Mutating a nanobody against a putative molybdopterin oxidoreductase

The target is a putative molybdopterin oxidoreductase: MILKNIFLQGIFPFDGAGLEKAVPIHSQLSHFVPDGVINQTLYFRGGNSSAELITVVLMRDGVPMRYFPIAAKGDVHVPLRVVEDIDGGSLIELRLLADTGVSGSVVIDMGMVEH

The starting nanobody, numbered sequentially along its chain, is: QVQLVESGGGLVQAGGSLRLSCAASGSNFRFQTWGWYRQAPGKQREVVATSPTEDYNLYADSVKGRFTISRDNDKNTVDLQMNNLKPEDTADYYCRAAVQVGPTSLERYWGQGTQVTVSS

Predicted structure:
Amino acid sequence: MILKNIFLQGIFPFDGAGLEKAVPIHSQLSHFVPDGVINQTLYFRGGNSSAELITVVLMRDGVPMRYFPIAAKGDVHVPLRVVEDIDGGSLIELRLLADTGVSGSVVIDMGMVEH
Amino acid sequence: QVQLVESGGGLVQAGGSLRLSCAASGSNFRFQTWGWYRQAPGKQREVVATSPTEDYNLYADSVKGRFTISRDNDKNTVDLQMNNLKPEDTADYYCRAAVQVGPTSLERYWGQGTQVTVSS
């Protein structure tokens, strides 16, 4: 097992549940890191169609790991050099923070490598 | 010492149902994440169903619509209802729980496993 590229990507609708409740975006934005494997995040790109700030949250086993705020009607590209390896047995998934009543579409493109 | 104990495994005919249960003992933790994983002979352990938080569940594509995970935070238990079982579901099934123990620190606990055999 040399290197494997993993992508969590797509365009998804969202409805905010309040700024203190990160809600799941979509089940396809989840990944289980296999036993004996190390996962490293490489980049995050995101887009926000709504008129309000949203934040995409990278979760590890139900705990926030990284926060990616995206301005209203805006986008971000965050090059990530691995600050912390994600070990085997971890469940990672993306959630979204937005104020109650905020809705729109979010563009997600997160790249990772496993080795 | 924390222990997760699975029960409910066994032999069942294809098309049948089983309910797996898992309880934590020796723990004062309120676990945040629960899950069921399985390992067939000669294969890597794979995710079956997880409950990363209360009222949010994720399922492997191969079990969607057939399996249902449920949890009880007050009892520190998680169950897996398995319906319409297929021979491909034959595996050792493992319960997993995780808790945040620091700002960036997690502890994960695994059960010893329970065998499910689905005959044709």
């Amino acid at each position: 097992m040399i290197l494997k590229n993993i992508f969590l990507q797509g365009i998804f609708p969202f409805d905010g549940a309040g700024l203190e409740k990160a809600v799941p975006i979509h089940s396809q934005l989840s990944h289980f890191v296999p036993d004996g494997v190390i996962n490293q995040t490489l980049y995050f790109r995101g887009g926000n169609s709504s008129a309000e700030l949203i934040t995409v949250v990278l979760m590890r086993d139900g705990v926030p790991m990284r926060y990616f705020p995206i301005a209203a009607k805006g986008d971000v590209h965050v090059p990530l050099r691995v600050v912390e390896d994600i070990d085997g047995g971890s469940l990672i998934e993306l959630r979204l923070l937005a104020d109650t009543g905020v809705s729109g579409s979010v563009v997600i493109d997160m790249g990772m490598v496993e080795h | 010492q924390v222990q997760l104990v699975e029960s409910g495994g066994g032999l069942v005919q294809a098309g049948g149902s089983l309910r797996l249960s898992c309880a934590a003992s020796g723990s004062n933790f309120r676990f945040q994440t629960w899950g069921w994983y399985r390992q067939a002979p000669g294969k890597q352990r794979e995710v079956v169903a997880t409950s990363p938080t209360e009222d949010y569940n994720l399922y492997a594509d191969s079990v969607k619509g057939r399996f249902t995970i449920s949890r009880d935070n007050d009892k520190n238990t998680v169950d897996l209802q398995m319906n319409n079982l297929k021979p491909e579901d034959t595996a050792d099934y493992y319960c997993r729980a995780a808790v945040q123990v620091g700002p960036t620190s997690l502890e994960r606990y695994w059960g010893q496993g329970t065998q499910v055999t689905v005959s044709s």

All structures and outcomes here come from computer prediction, and none has been measured.

1. Binder Tyr56, in CDR2, rests against target Pro24. What happens when Y56F removes its hydroxyl? The mutant scores above the starting design and becomes the baseline. Phe56 touches target His26 and Ser27 as well as Pro24, and binder Leu58 gains target Ser30 and Leu91. The less polar ring probably settles more closely against this loop.

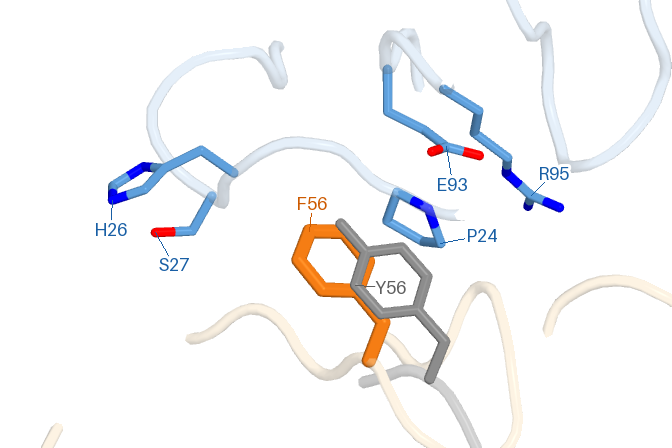
Y56F, with the old side chain gray, the new one orange, and target Pro24, His26, Ser27, Glu93 and Arg95 blue. Only one of the repeated predictions is pictured each time, with dashes for its possible hydrogen bonds; the text counts only contacts that most of the models share.

2. Binder Thr33 hydrogen-bonds to the target backbone at Asp61 and Gly62, while Leu106 lies against target Arg60, Asp61 and Val63. How do T33V and L106P fare together? They are predicted to be advantageous, and both carry forward. Val33 touches Asp61 without those bonds, and Pro106 keeps the leucine's partners. Binder Arg108 gains a hydrogen bond to target Gly88's backbone and sits clear of Arg60's like charge, perhaps because proline reshapes CDR3.

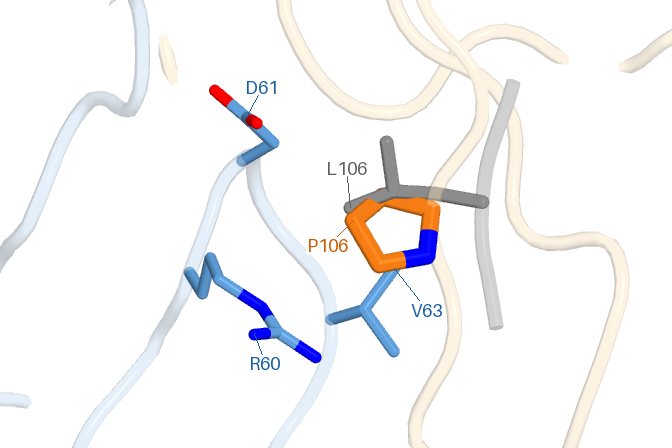
L106P beside target Arg60, Asp61 and Val63.

3. Binder Thr50 contacts target Leu91, and Ser105 grazes target Val63. What do the larger aromatics of T50Y and S105W bring? The design ranks far lower, so the baseline stays. Tyr50 keeps Leu91 and hydrogen-bonds to target Asp61, while Trp105 makes little contact. Hydrogen bonds to target Arg95 and Gly88 disappear, suggesting that the added bulk shifts the binder.

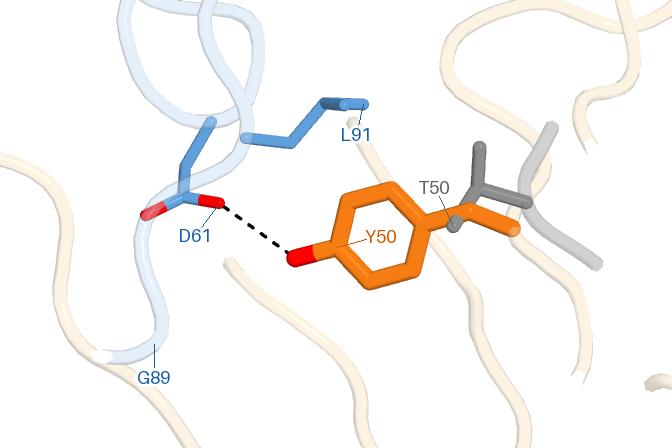
T50Y near target Asp61, Gly89 and Leu91.

4. Binder Ala98 touches target Asp61, and Arg108 forms salt bridges with target Asp61 and Asp87. How does shortening both, through A98G and R108K, compare? It scores below the baseline. Gly98 has no lasting contact, and Lys108 retains hydrogen bonds to target Gly88 and Ser90 but neither salt bridge. Either loss could be responsible.

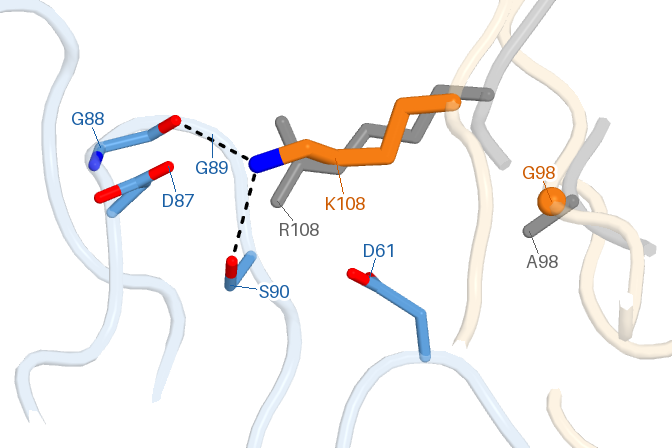
R108K and A98G with target Asp61, Asp87, Gly88 and Ser90.

5. Binder Arg30 has no stable target partner, and the backbone of Pro52 hydrogen-bonds to target Arg95. What follows from R30D and P52V? The pair ranks higher and joins the baseline. Asp30 also lacks a partner, while Val52 trades the hydrogen bond for contact with target Glu93. Target Leu91 now meets binder Val33 instead of Thr50. This repacking may explain the gain, though the charge reversal could contribute.

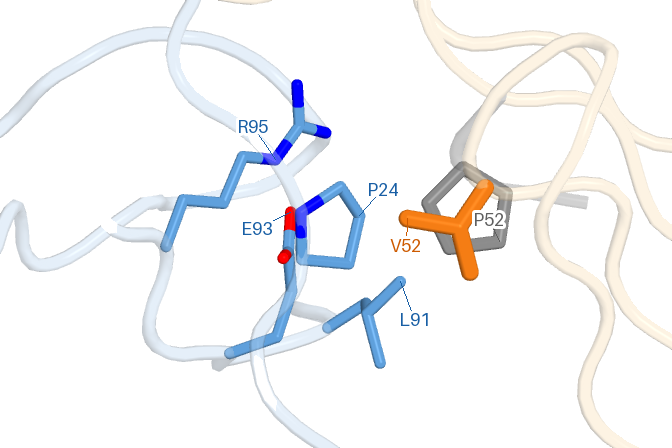
P52V among target Pro24, Leu91, Glu93 and Arg95.

6. Binder Val52 sits against target Glu93, and Pro103 brushes target Val63 and Pro64. Where do V52E and P103M lead? They are predicted to be very damaging. Glu52 forms a salt bridge with target Arg95 but lies near the negative Glu93, and Met103 makes no lasting contact. Repulsion and lost packing elsewhere plausibly outweigh the new bridge.

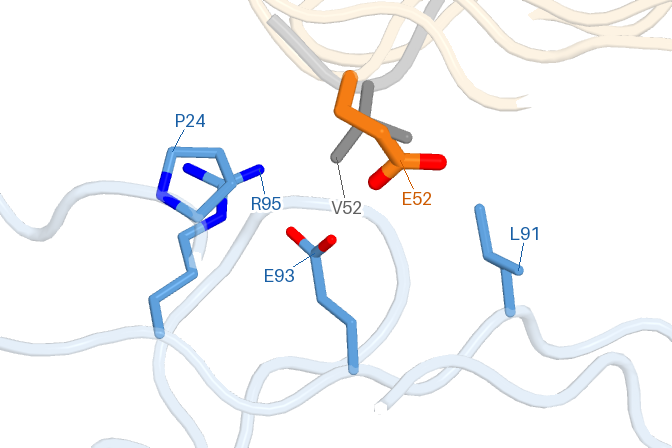
V52E with target Pro24, Leu91, Glu93 and Arg95.

7. Binder Phe56 spans target Pro24, His26 and Ser27. What if F56L makes it aliphatic? This design ranks lower. Leu56 keeps Pro24 and Ser27 but misses His26, so a flat ring seems to cover the loop better than a branched chain.

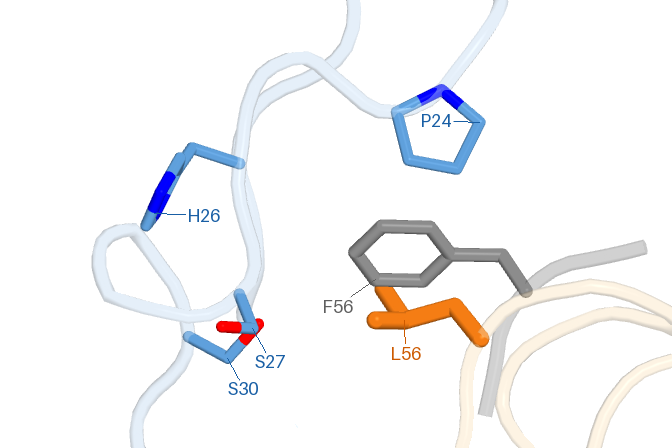
F56L beside target Pro24, His26, Ser27 and Ser30.

8. Binder Gly102 only skims target Val63. Does G102S make a difference? It is predicted to be tolerated, scoring about level with the baseline, which stays unchanged. Ser102 likewise skims Val63, and is probably too peripheral to matter much.

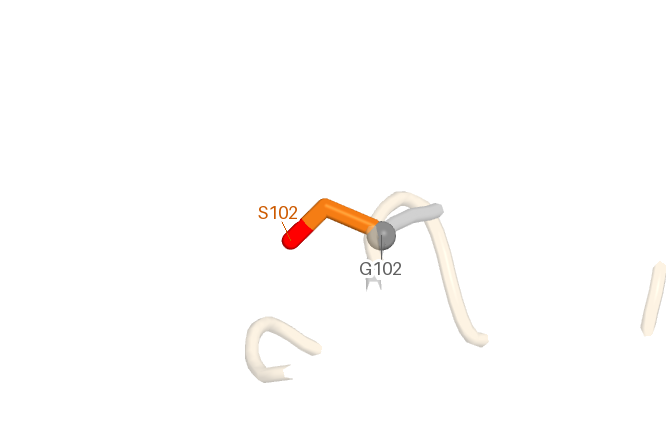
G102S, with no target residue near enough to draw.

9. Binder Phe56 covers target Pro24, His26 and Ser27, while Arg108 bridges target Asp61 and Asp87. How about F56W with R108K? The combination is predicted to be harmful. Trp56 keeps the same partners, whereas Lys108 holds the Asp61 bridge but loses Asp87 and the bond to target Gly88. As in step 4, lysine may lack the reach of arginine's forked tip, though neither step isolates it.

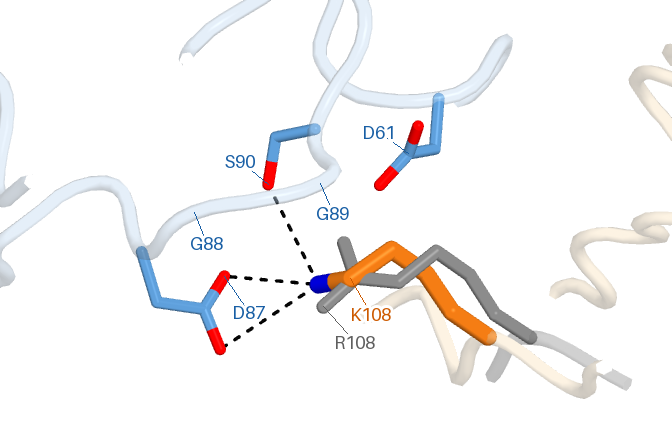
R108K with target Asp61, Asp87, Gly88 and Ser90.

10. Binder Gln32 touches target Gly62, and Thr53 touches target Pro24. What do Q32H and T53Q do? Together they score below the baseline. His32 hydrogen-bonds to the Gly62 backbone and Gln53 to that of target Ala22, while binder Val33 loses target Leu91. The new bonds may not repay the cost of taking polar groups out of water.

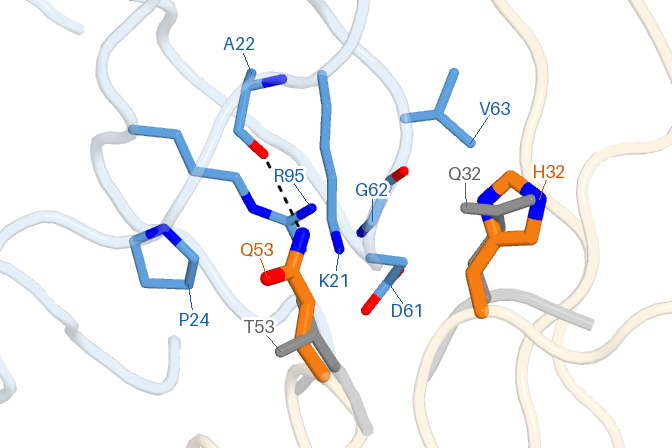
T53Q and Q32H near target Ala22, Pro24, Gly62 and Arg95.

11. With binder Phe56 on the target's Pro24 loop and Pro103 grazing target Val63 and Pro64, what comes of F56V and P103R? The design ranks far lower. Val56 reaches only Pro24, Arg103 finds no stable partner, and contacts with target Leu91 and Glu93 are lost. Valine is probably too short, though the added charge may also matter.

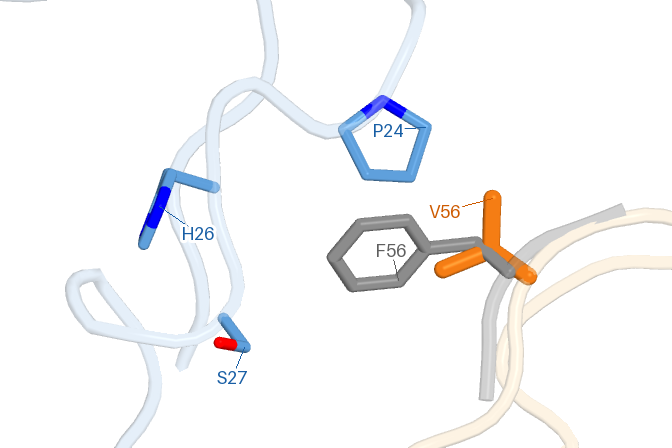
F56V beside target Pro24, His26 and Ser27.

12. Binder Leu58 contacts target Ser27, Ser30 and Phe32, and Gln100 meets target Val63. How do L58I and Q100M compare? They are predicted to be damaging. Met100 still meets Val63, but Ile58 retains only Ser27. Branching nearer the backbone may keep isoleucine from reaching the target strand.

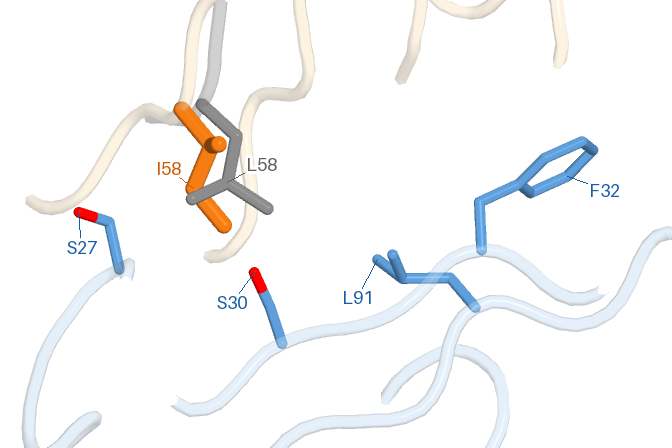
L58I near target Ser27, Ser30, Phe32 and Leu91.

13. Binder Ala98 abuts target Asp61, while Pro103 lightly touches target Val63 and Pro64. What is the effect of A98V and P103I? The pair scores below the baseline. Ile103 has no lasting contact, and although Val98 still touches Asp61, binder Arg96 loses its salt bridge to that aspartate. Valine may crowd this charged cluster.

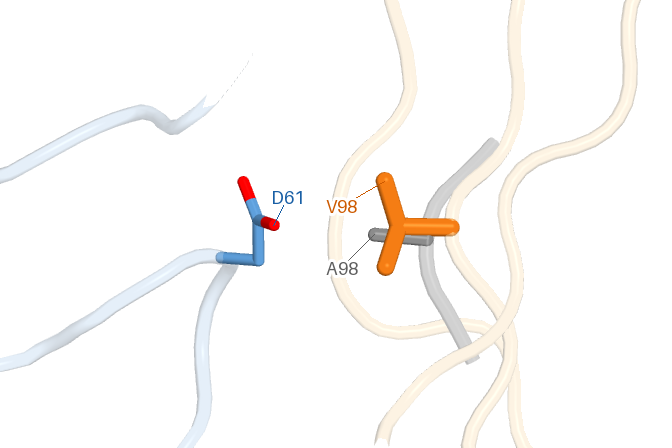
A98V next to target Asp61.

14. Binder Asp30 lacks a steady partner, and Thr53 leans on target Pro24. What happens with D30R and T53D? This design ranks lower. Arg30 remains unengaged, and Asp53 hardly reaches Pro24. Losing threonine's methyl contact is a plausible cause, but cannot be separated from the charge changes.

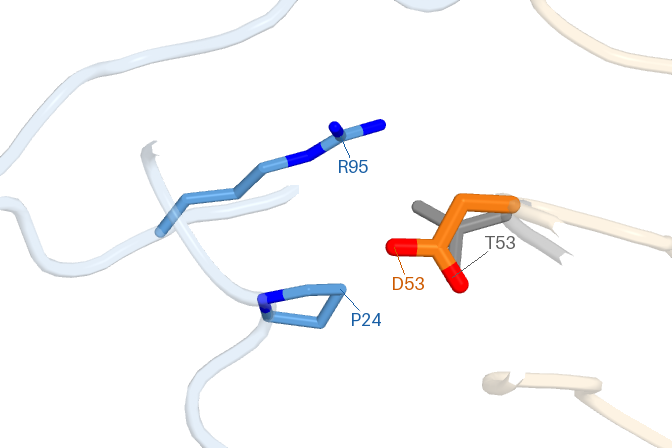
T53D near target Pro24 and Arg95.

15. Binder Phe56 lies across target Pro24, His26 and Ser27. What if F56D puts a carboxylate there? The mutation is predicted to be very harmful. The binder cannot be placed reliably, leaving no contacts to interpret, but a short, charged side chain presumably cannot replace the ring's broad surface.

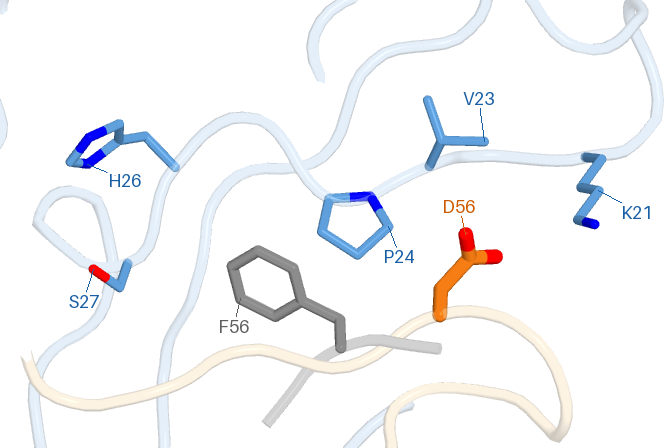
F56D with target Pro24, His26 and Ser27.

16. Binder Val33 touches target Asp61 and Leu91, and Val52 touches target Glu93. How do V33T and V52A fare? They score below the baseline. Thr33 only grazes target Asp61 and Gly62, and Ala52 exchanges Glu93 for a backbone hydrogen bond to target Arg95. Reduced nonpolar packing is the likely cost.

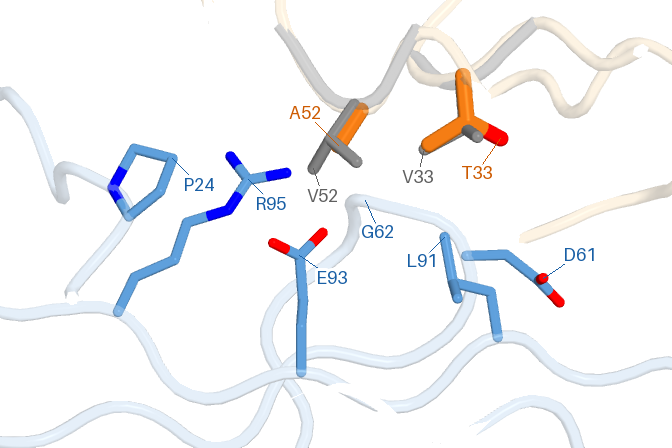
V52A and V33T with target Asp61, Gly62, Leu91, Glu93 and Arg95.

17. Binder Gln100 rests on target Val63. What does the more hydrophobic Q100L achieve? It ranks lower. Leu100 keeps Val63, but binder Thr104 and Pro106 lose contacts with target Arg60, and Val33 loses target Leu91. Leucine may alter how CDR3 sits, disturbing its neighbors.

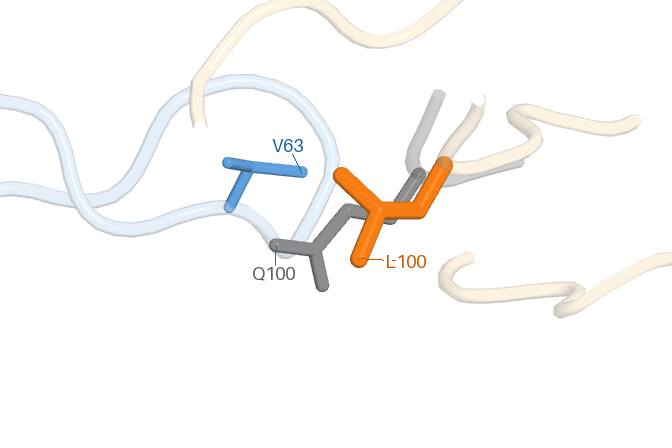
Q100L beside target Val63.

18. Binder Val33 meets target Asp61 and Leu91, and the Thr104 backbone hydrogen-bonds to target Arg60. What results from V33L and T104A? The pair is predicted to be harmful. Leu33 keeps both partners, but Ala104 lacks the hydrogen bond and binder Ala98 leaves Asp61. Either mutation could have displaced CDR3.

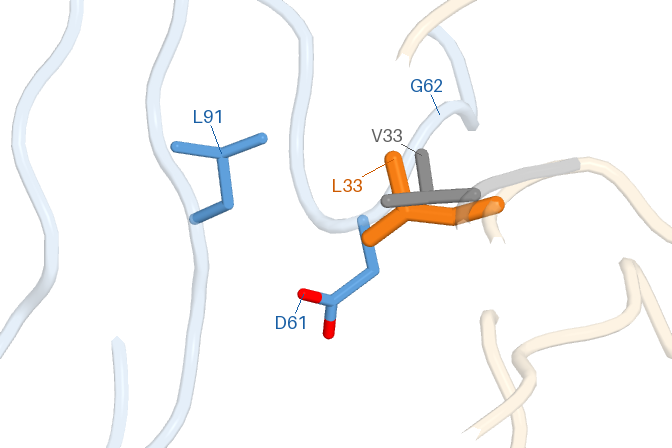
V33L near target Asp61, Gly62 and Leu91.

The best design is the baseline from step 5, carrying R30D, T33V, P52V, Y56F and L106P. It ranks far higher than the start, with a confidently predicted interface: QVQLVESGGGLVQAGGSLRLSCAASGSNFDFQVWGWYRQAPGKQREVVATSVTEDFNLYADSVKGRFTISRDNDKNTVDLQMNNLKPEDTADYYCRAAVQVGPTSPERYWGQGTQVTVSS

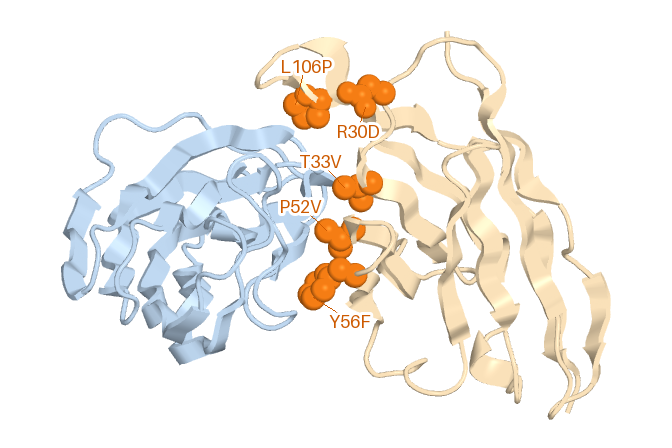
The final complex, with the target pale blue, the binder pale orange and the mutated side chains as orange spheres.

Against this target, the predictions favor a charged anchor flanked by closely fitted nonpolar side chains. Binder Arg96 and Arg108 pair with target Asp61, and Arg108 also reaches target Asp87, with a small Ala98 alongside. The clearest preference is for phenylalanine at binder position 56, over target Pro24, His26 and Ser27. Binder Gln100 is preferred to leucine beside target Val63. Paired mutations lend less direct support to binder Val33, Val52, Thr53, Leu58 and Pro106.

The predictions disfavor smaller or acidic replacements for Phe56. With the same caution about paired mutations, they also argue against lysine at binder position 108, tyrosine at 50, resizing Ala98, and acidic side chains at 52 or 53.